# Mutating an antibody Fv against a VapC family toxin

The target is a type II toxin-antitoxin system VapC family toxin from Rhodoluna.

Target sequence (residues unprefixed): MARLVIDTSVLISIARQQIDIEKVVSPSDDLLLPTVVIAEFLTGIELMKSAKSKIRQIQFLTHFKALAEVLEFTESEARAFAVLEASAVRAGTPMSEFDLVIAAHATVESALLLTSDKKSRFAELPGVIARVV

Starting Fv (heavy chain H:, light chain L:, each numbered sequentially): VH: DVQLQESGPSLVKPSQTLSLTCSVTGDFRTLLILSWIRKFPGNRLEYMGYVFLFKGIYYNPSLKSRISITRDTSKNQYYLDLNSVTTEDTATYYCANTYEGYWGQGTLVTVSA VL: DIVLTQSPATLSVTPGNSVSLSCRASQSVDIFLHWYQQKSHESPRLLIKYASFLESGIPSRFSGSGSGTDFTLSINSVETEDFGMYFCQQSDETSYTFGGGTKLEIK

Here is the predicted structure of the unmutated complex.
Amino acid sequence: MARLVIDTSVLISIARQQIDIEKVVSPSDDLLLPTVVIAEFLTGIELMKSAKSKIRQIQFLTHFKALAEVLEFTESEARAFAVLEASAVRAGTPMSEFDLVIAAHATVESALLLTSDKKSRFAELPGVIARVV
Amino acid sequence: DVQLQESGPSLVKPSQTLSLTCSVTGDFRTLLILSWIRKFPGNRLEYMGYVFLFKGIYYNPSLKSRISITRDTSKNQYYLDLNSVTTEDTATYYCANTYEGYWGQGTLVTVSA
Amino acid sequence: DIVLTQSPATLSVTPGNSVSLSCRASQSVDIFLHWYQQKSHESPRLLIKYASFLESGIPSRFSGSGSGTDFTLSINSVETEDFGMYFCQQSDETSYTFGGGTKLEIK
Repeated sequence: MARLVIDTSVLISIARQQIDIEKVVSPSDDLLLPTVVIAEFLTGIELMKSAKSKIRQIQFLTHFKALAEVLEFTESEARAFAVLEASAVRAGTPMSEFDLVIAAHATVESALLLTSDKKSRFAELPGVIARVV
Repeated sequence: DVQLQESGPSLVKPSQTLSLTCSVTGDFRTLLILSWIRKFPGNRLEYMGYVFLFKGIYYNPSLKSRISITRDTSKNQYYLDLNSVTTEDTATYYCANTYEGYWGQGTLVTVSA
Repeated sequence: DIVLTQSPATLSVTPGNSVSLSCRASQSVDIFLHWYQQKSHESPRLLIKYASFLESGIPSRFSGSGSGTDFTLSINSVETEDFGMYFCQQSDETSYTFGGGTKLEIK
């Protein structure tokens, strides 16, 4: 049984059926969904041109939120964020702040971070265990 | 394209468990949703429940704890179990992906002594 | 749970005439209301999704309208192939339900 934090790329890939989720997630795993991932997914919906496609993705997100544990950004995450950002700055490899928020959730939850972005640098962050799917 | 096919017994005795299988064929292994729906004599439809992404399960409250919907990944199948059946459970049972509009052909199950 | 009430229960029509079928929800379902056709010995066939979006391959004589609690399926110039049962179904939240159906039959 694992706790899995998913990033926006994974959520999009699931919604578009671009990954075989059963190869990545077992029935006993906990899916953890940061609110910043929800924010990015909703932004993508707002940018869609097709009203039918927007409605379908809103319905998907409603169901996915019911399946997952939604993670809110608290002081615990803020403290983890500061450690991760300072590490990235010292290494000369700054990361996007949204990615750092997701990584902070992963460290607070002691969770595996799932991403479908092969260019991601999550695994370079201290204490972050990431898997590209 | 994805195709759905129901299978199971056509006759079940009262008080027994009705067990049906939905077999999925096509390019996808994991559907976004797989639903069980039944049509009673007299043409009334009932949404029995569904599985969202093999993990998120919804059951119609009218079926309370009698219903179980499960997934077998290795066989690419979904199962419906309905416990303690009565003659009022006689219906044509469908599996469906209601996001995409795919339906199985349906299977008639009669509950009688 | 959200109750969907369809009216009329039976609608008799001469081919060539137009009809409207009603579906009313006990509480708002926004636009998450869908229409199905089911002919004898067939599986349900999705006609309209999200109140008004015609599915691919469905004749343009079918149309849907409404939002909230009141929805209408319209068939302009009914053809003989259109006779059968029509159901509305809501998917507003995680609890999905069907209406009781309207039977469309030849007059």

All structures and outcomes here are computed predictions, and none has been confirmed by experiment.

## Trial 1: L:T94→L

Problem: What does L:T94→L do in CDR-L3?

Solution: The modelled interface is essentially unchanged, so the starting design remains the reference, the best so far. Leucine rests against the target's H63 much as threonine does.

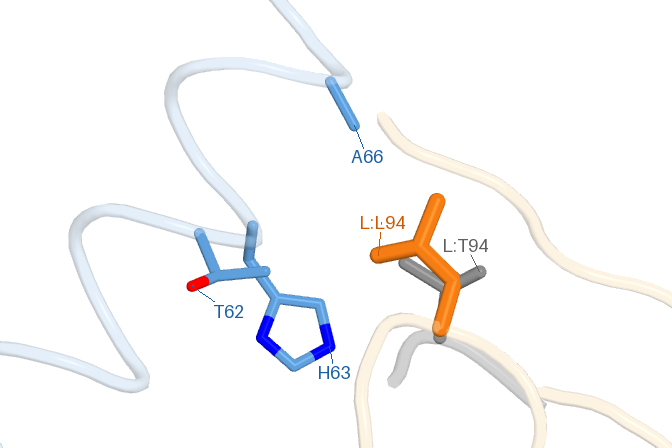
L:T94→L beside T62, H63 and A66, with the old side chain gray, the new one orange and target residues blue. These views use one predicted model apiece and draw its polar contacts as dashes; the discussion ignores those that don't recur across predictions.

## Trial 2: L:F53→Q

Problem: How does L:F53→Q fare in CDR-L2?

Solution: The modelled interface deteriorates, and the reference stands. Phenylalanine covers A51, K52 and I55, whereas glutamine reaches only K52, and nearby L:Y50 loses packing too. A polar amide probably suits this helix surface less than a nonpolar ring.

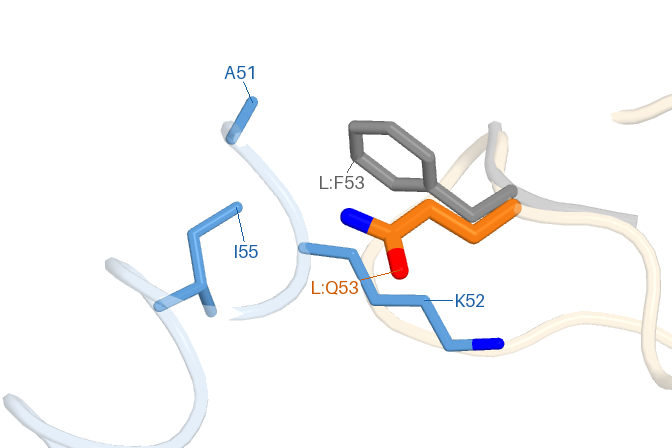
L:F53→Q near A51, K52 and I55.

## Trial 3: L:I31→E

Problem: What follows from placing a charge in CDR-L1 with L:I31→E?

Solution: The modelled interface improves, making this the new reference. Both side chains touch I55, and glutamate forms no salt bridge. Elsewhere, packing appears at D20, I21 and Q59 while some H63 contacts vanish. These shifts do not clearly explain the gain.

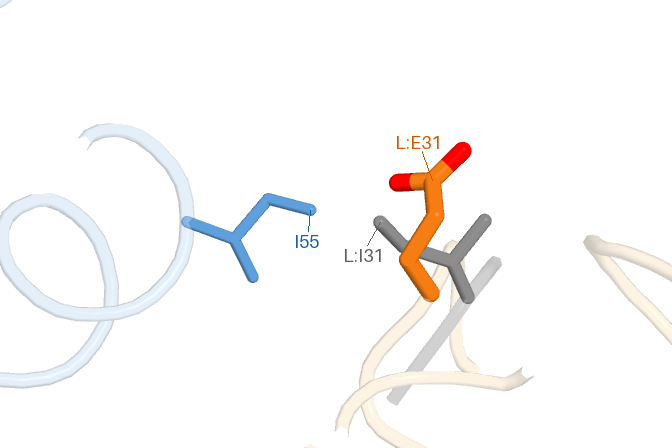
L:I31→E next to I55.

## Trial 4: H:F54→L

Problem: What happens when H:F54→L makes a CDR-H2 side chain aliphatic?

Solution: The mutation is dropped because the modelled interface deteriorates. Phenylalanine spans I21, E22, V25, S26 and P27; leucine keeps only E22, and the hydrogen bond from H:T73 to E22 disappears. Leucine seems too small for this broad patch.

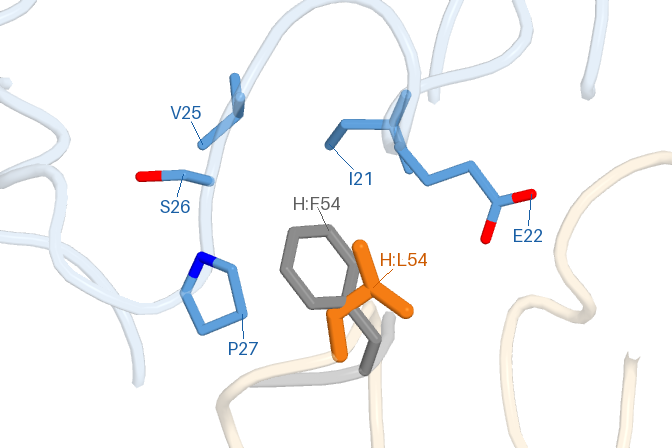
H:F54→L with I21, E22, V25, S26 and P27.

## Trial 5: H:G56→L + L:E93→G + L:T94→L

Problem: How do H:G56→L + L:E93→G + L:T94→L act together across CDR-H2 and CDR-L3?

Solution: Together they improve the modelled interface, and all enter the reference. H:L56 lies against H63, A66 and L67, where glycine only grazes L67. L:L94 firms up contact with H63 and A66, while position L:93 loses a backbone hydrogen bond to H63. Added nonpolar coverage plausibly helps, though no single mutation can take the credit.

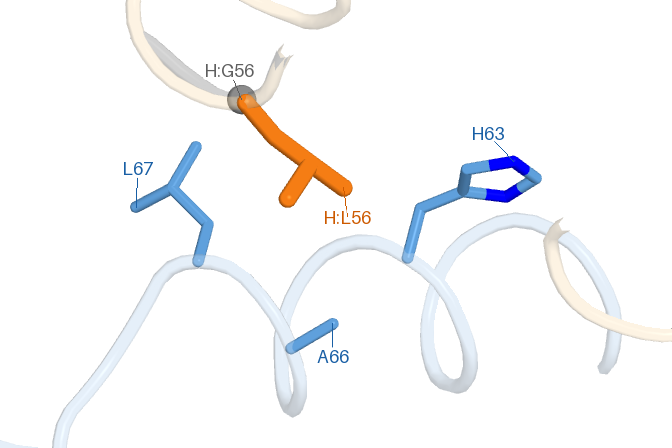
H:G56→L beside H63, A66 and L67.

## Trial 6: H:R29→S + H:L56→K + H:Y99→G

Problem: What comes of H:R29→S + H:L56→K + H:Y99→G, one in each heavy-chain CDR?

Solution: The modelled interface deteriorates sharply, and the reference holds. Serine loses arginine's hydrogen bond to the Q17 backbone, and lysine retains only L67 from leucine's patch. Glycine gives up tyrosine's contacts with R56, Q59 and H63, and the salt bridge from H:E100 to R56 breaks. The losses cannot be weighed separately.

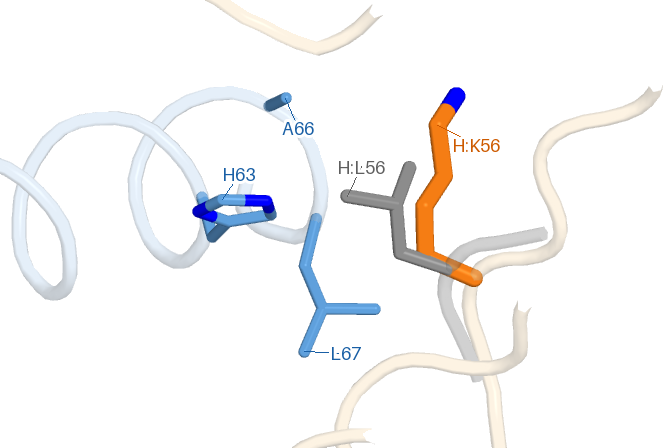
H:L56→K near H63, A66 and L67.

## Trial 7: L:Y50→D

Problem: What is the effect of L:Y50→D in CDR-L2?

Solution: With aspartate the modelled interface deteriorates, so tyrosine stays. The ring lies along K52, I55 and R56 and hydrogen-bonds to Q59; aspartate keeps only I55. Despite the basic target residues nearby, reach appears to matter more than negative charge.

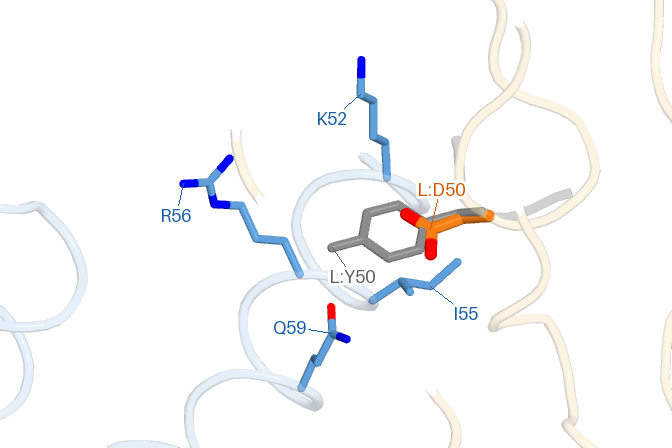
L:Y50→D among K52, I55, R56 and Q59.

## Trial 8: L:G93→N

Problem: What does L:G93→N bring to CDR-L3?

Solution: The modelled interface holds steady, as does the reference. Both residues merely brush T62 and H63, suggesting a peripheral position.

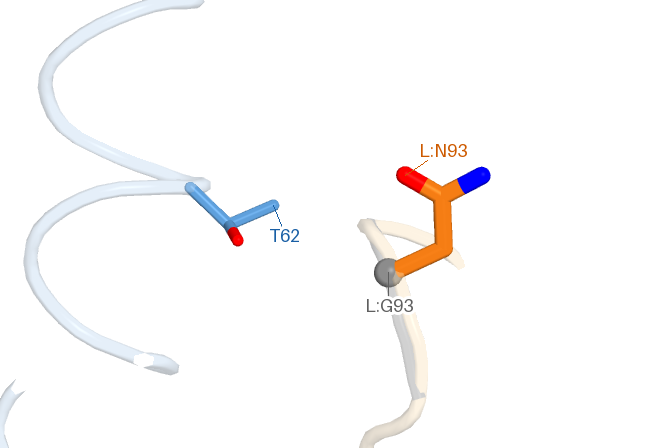
L:G93→N near T62.

## Trial 9: L:L94→Y

Problem: How does a ring in CDR-L3, through L:L94→Y, affect the design?

Solution: The modelled interface deteriorates, and leucine is kept. Tyrosine retains H63 and A66 and adds T62, including a hydrogen bond to its backbone. H:Y99 loses its hydrogen bond to H63, but that also happens harmlessly in trial 8, so the contacts leave the decline unexplained.

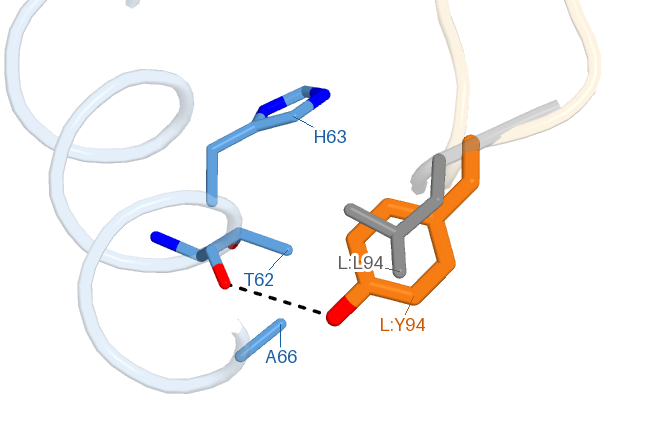
L:L94→Y beside T62, H63 and A66.

## Trial 10: H:T30→A + H:F54→H + L:Y50→V

Problem: What results from H:T30→A + H:F54→H + L:Y50→V in CDR-H1, CDR-H2 and CDR-L2?

Solution: The set is discarded, as the modelled interface deteriorates. Alanine lacks threonine's hydroxyl and loses its hydrogen bond to E22. Histidine covers less of phenylalanine's patch, although it hydrogen-bonds to the V25 backbone. Valine, like aspartate earlier, reaches only I55. Any of these could contribute.

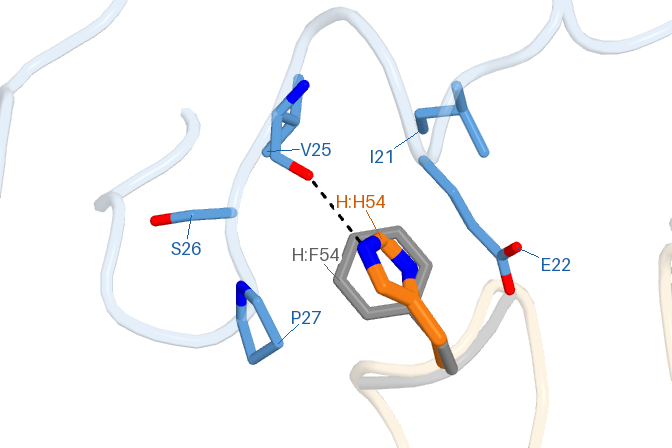
H:F54→H with I21, E22, V25, S26 and P27.

## Trial 11: H:F52→T

Problem: Where does H:F52→T in CDR-H2 lead?

Solution: The modelled interface deteriorates severely, leaving the reference in place. Phenylalanine nestles among F60, H63, F64 and L67. With threonine, the binder cannot be placed reliably, so its contacts are unknown. The ring probably anchors the complex in this largely hydrophobic site.

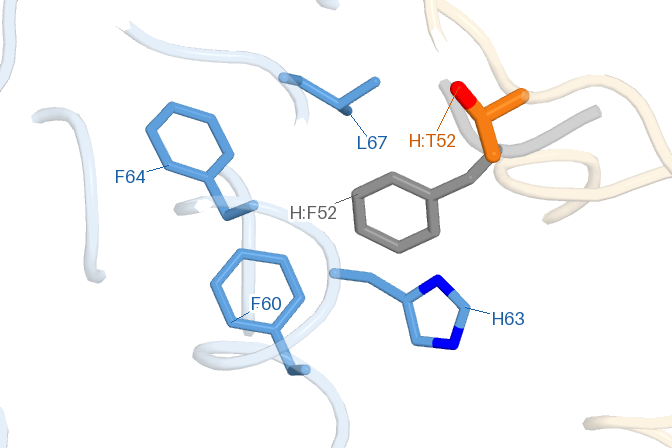
H:F52→T with F60, H63, F64 and L67.

## Trial 12: H:I33→L + H:L56→G + L:L94→T

Problem: What happens when H:I33→L + H:L56→G + L:L94→T pairs a CDR-H1 change with two reversions?

Solution: Here the modelled interface deteriorates, and nothing carries forward. Neither residue at H:33 contacts the target steadily, while the reversions loosen packing around H63, A66 and L67. Since trial 1 finds threonine and leucine equivalent at L:94, H:L56 may matter more, though it is never tested alone.

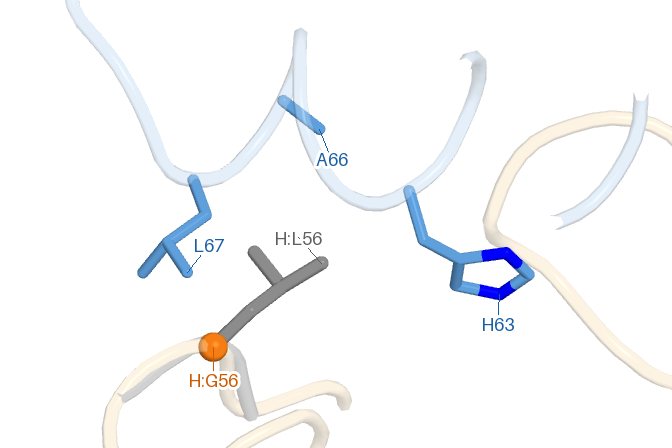
H:L56→G near H63, A66 and L67.

## Trial 13: H:Y99→W

Problem: How does the larger ring of H:Y99→W fare in CDR-H3?

Solution: Tryptophan improves the modelled interface and joins the reference. It preserves the backbone hydrogen bond to R56 and the contact with Q59, and trades tyrosine's hydrogen bond to H63 for packing against F60 and H63. The wider indole likely fits this aromatic surface better.

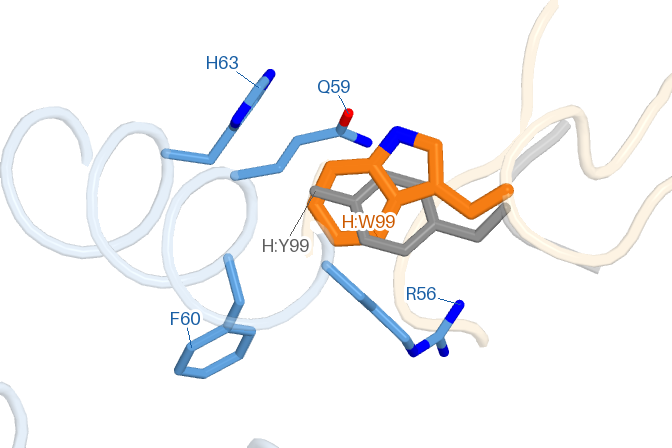
H:Y99→W among R56, Q59, F60 and H63.

## Trial 14: H:F52→M + H:F54→Y + H:W99→S

Problem: What do H:F52→M + H:F54→Y + H:W99→S do across CDR-H2 and CDR-H3?

Solution: The modelled interface deteriorates greatly, so the reference is retained. Methionine keeps only H63 from the H:F52 site. Tyrosine loses V25 and S26 but gains L67, and serine makes no lasting target contact. Removing both rings beside F60 is a likely cause, though the effects are mixed together.

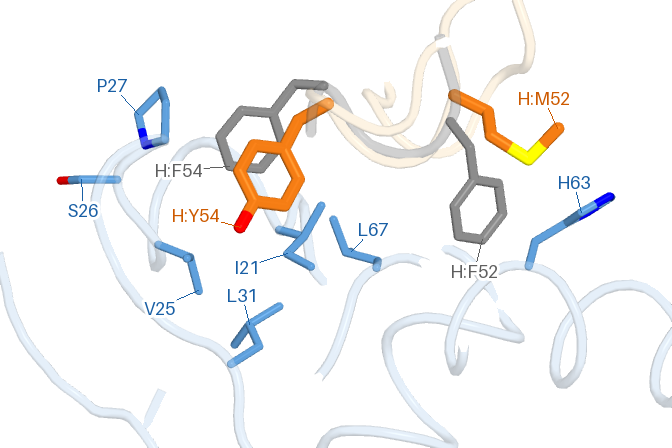
H:F54→Y and H:F52→M with I21, V25, S26, P27, L31, H63 and L67.

## Trial 15: L:S91→N

Problem: What does swapping polar groups with L:S91→N do in CDR-L3?

Solution: The modelled interface stays level, and serine remains. Both residues hydrogen-bond to Q59. Asparagine adds a backbone hydrogen bond there, perhaps offset by L:K49 approaching the like-charged R56.

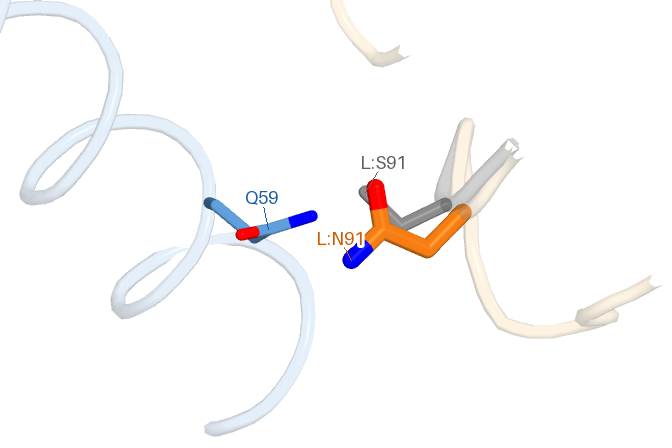
L:S91→N beside Q59.

## Trial 16: H:R29→E

Problem: What follows the charge reversal H:R29→E in CDR-H1?

Solution: There is no appreciable change in the modelled interface, and the reference stays. Glutamate loses arginine's hydrogen bond to the Q17 backbone and only skims D20, so those contacts appear dispensable.

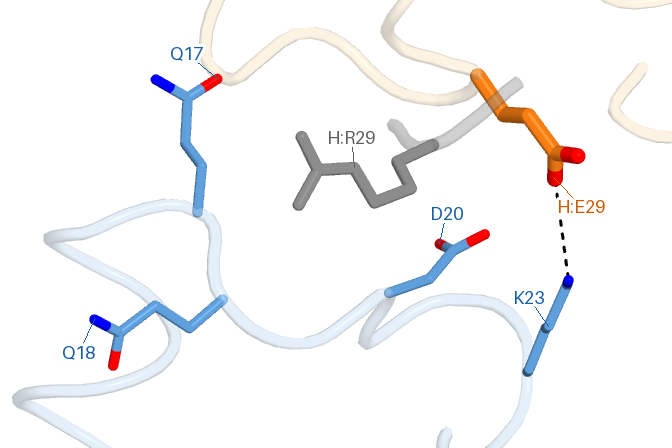
H:R29→E near Q17, Q18, D20 and K23.

## The final design

The best design comes from trial 13 and carries H:G56→L + H:Y99→W + L:I31→E + L:E93→G + L:T94→L. Its modelled interface is confidently predicted and greatly improved over the start.

Final sequence: VH: DVQLQESGPSLVKPSQTLSLTCSVTGDFRTLLILSWIRKFPGNRLEYMGYVFLFKLIYYNPSLKSRISITRDTSKNQYYLDLNSVTTEDTATYYCANTWEGYWGQGTLVTVSA VL: DIVLTQSPATLSVTPGNSVSLSCRASQSVDEFLHWYQQKSHESPRLLIKYASFLESGIPSRFSGSGSGTDFTLSINSVETEDFGMYFCQQSDGLSYTFGGGTKLEIK

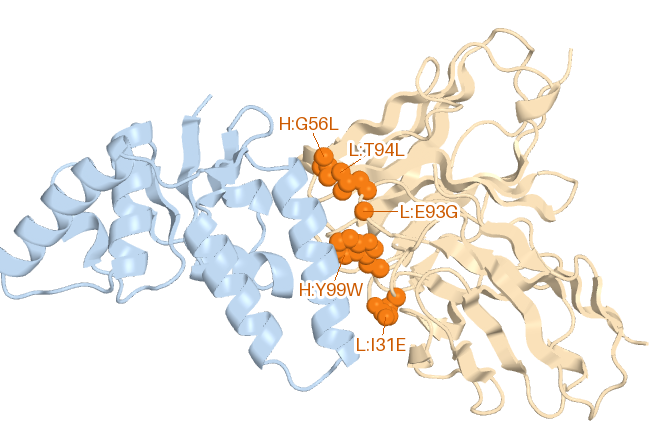
The whole final complex, with the target pale blue, the binder pale orange and side chains that differ from the start as orange spheres.

## What this target wants

The predictions favor large nonpolar side chains against the target helix bearing F60, H63, F64 and L67: phenylalanine at H:52, tryptophan at H:99 and probably leucine at H:56. Flanking rings also carry the interface, with H:F54 over the patch from I21 to P27, and L:Y50 and L:F53 near K52.

Polar contacts persist around this core, including salt bridges from H:R71 to E22, H:E100 to R56 and L:E55 to K52, though none is tested directly. Glutamate is favored over isoleucine at L:31 for unclear reasons, while H:29, L:91 and L:93 tolerate the single substitutions tried.

The predictions argue against replacing the key rings with smaller or polar side chains, and against tyrosine at L:94. An extra hydrogen bond does not by itself improve the modelled interface.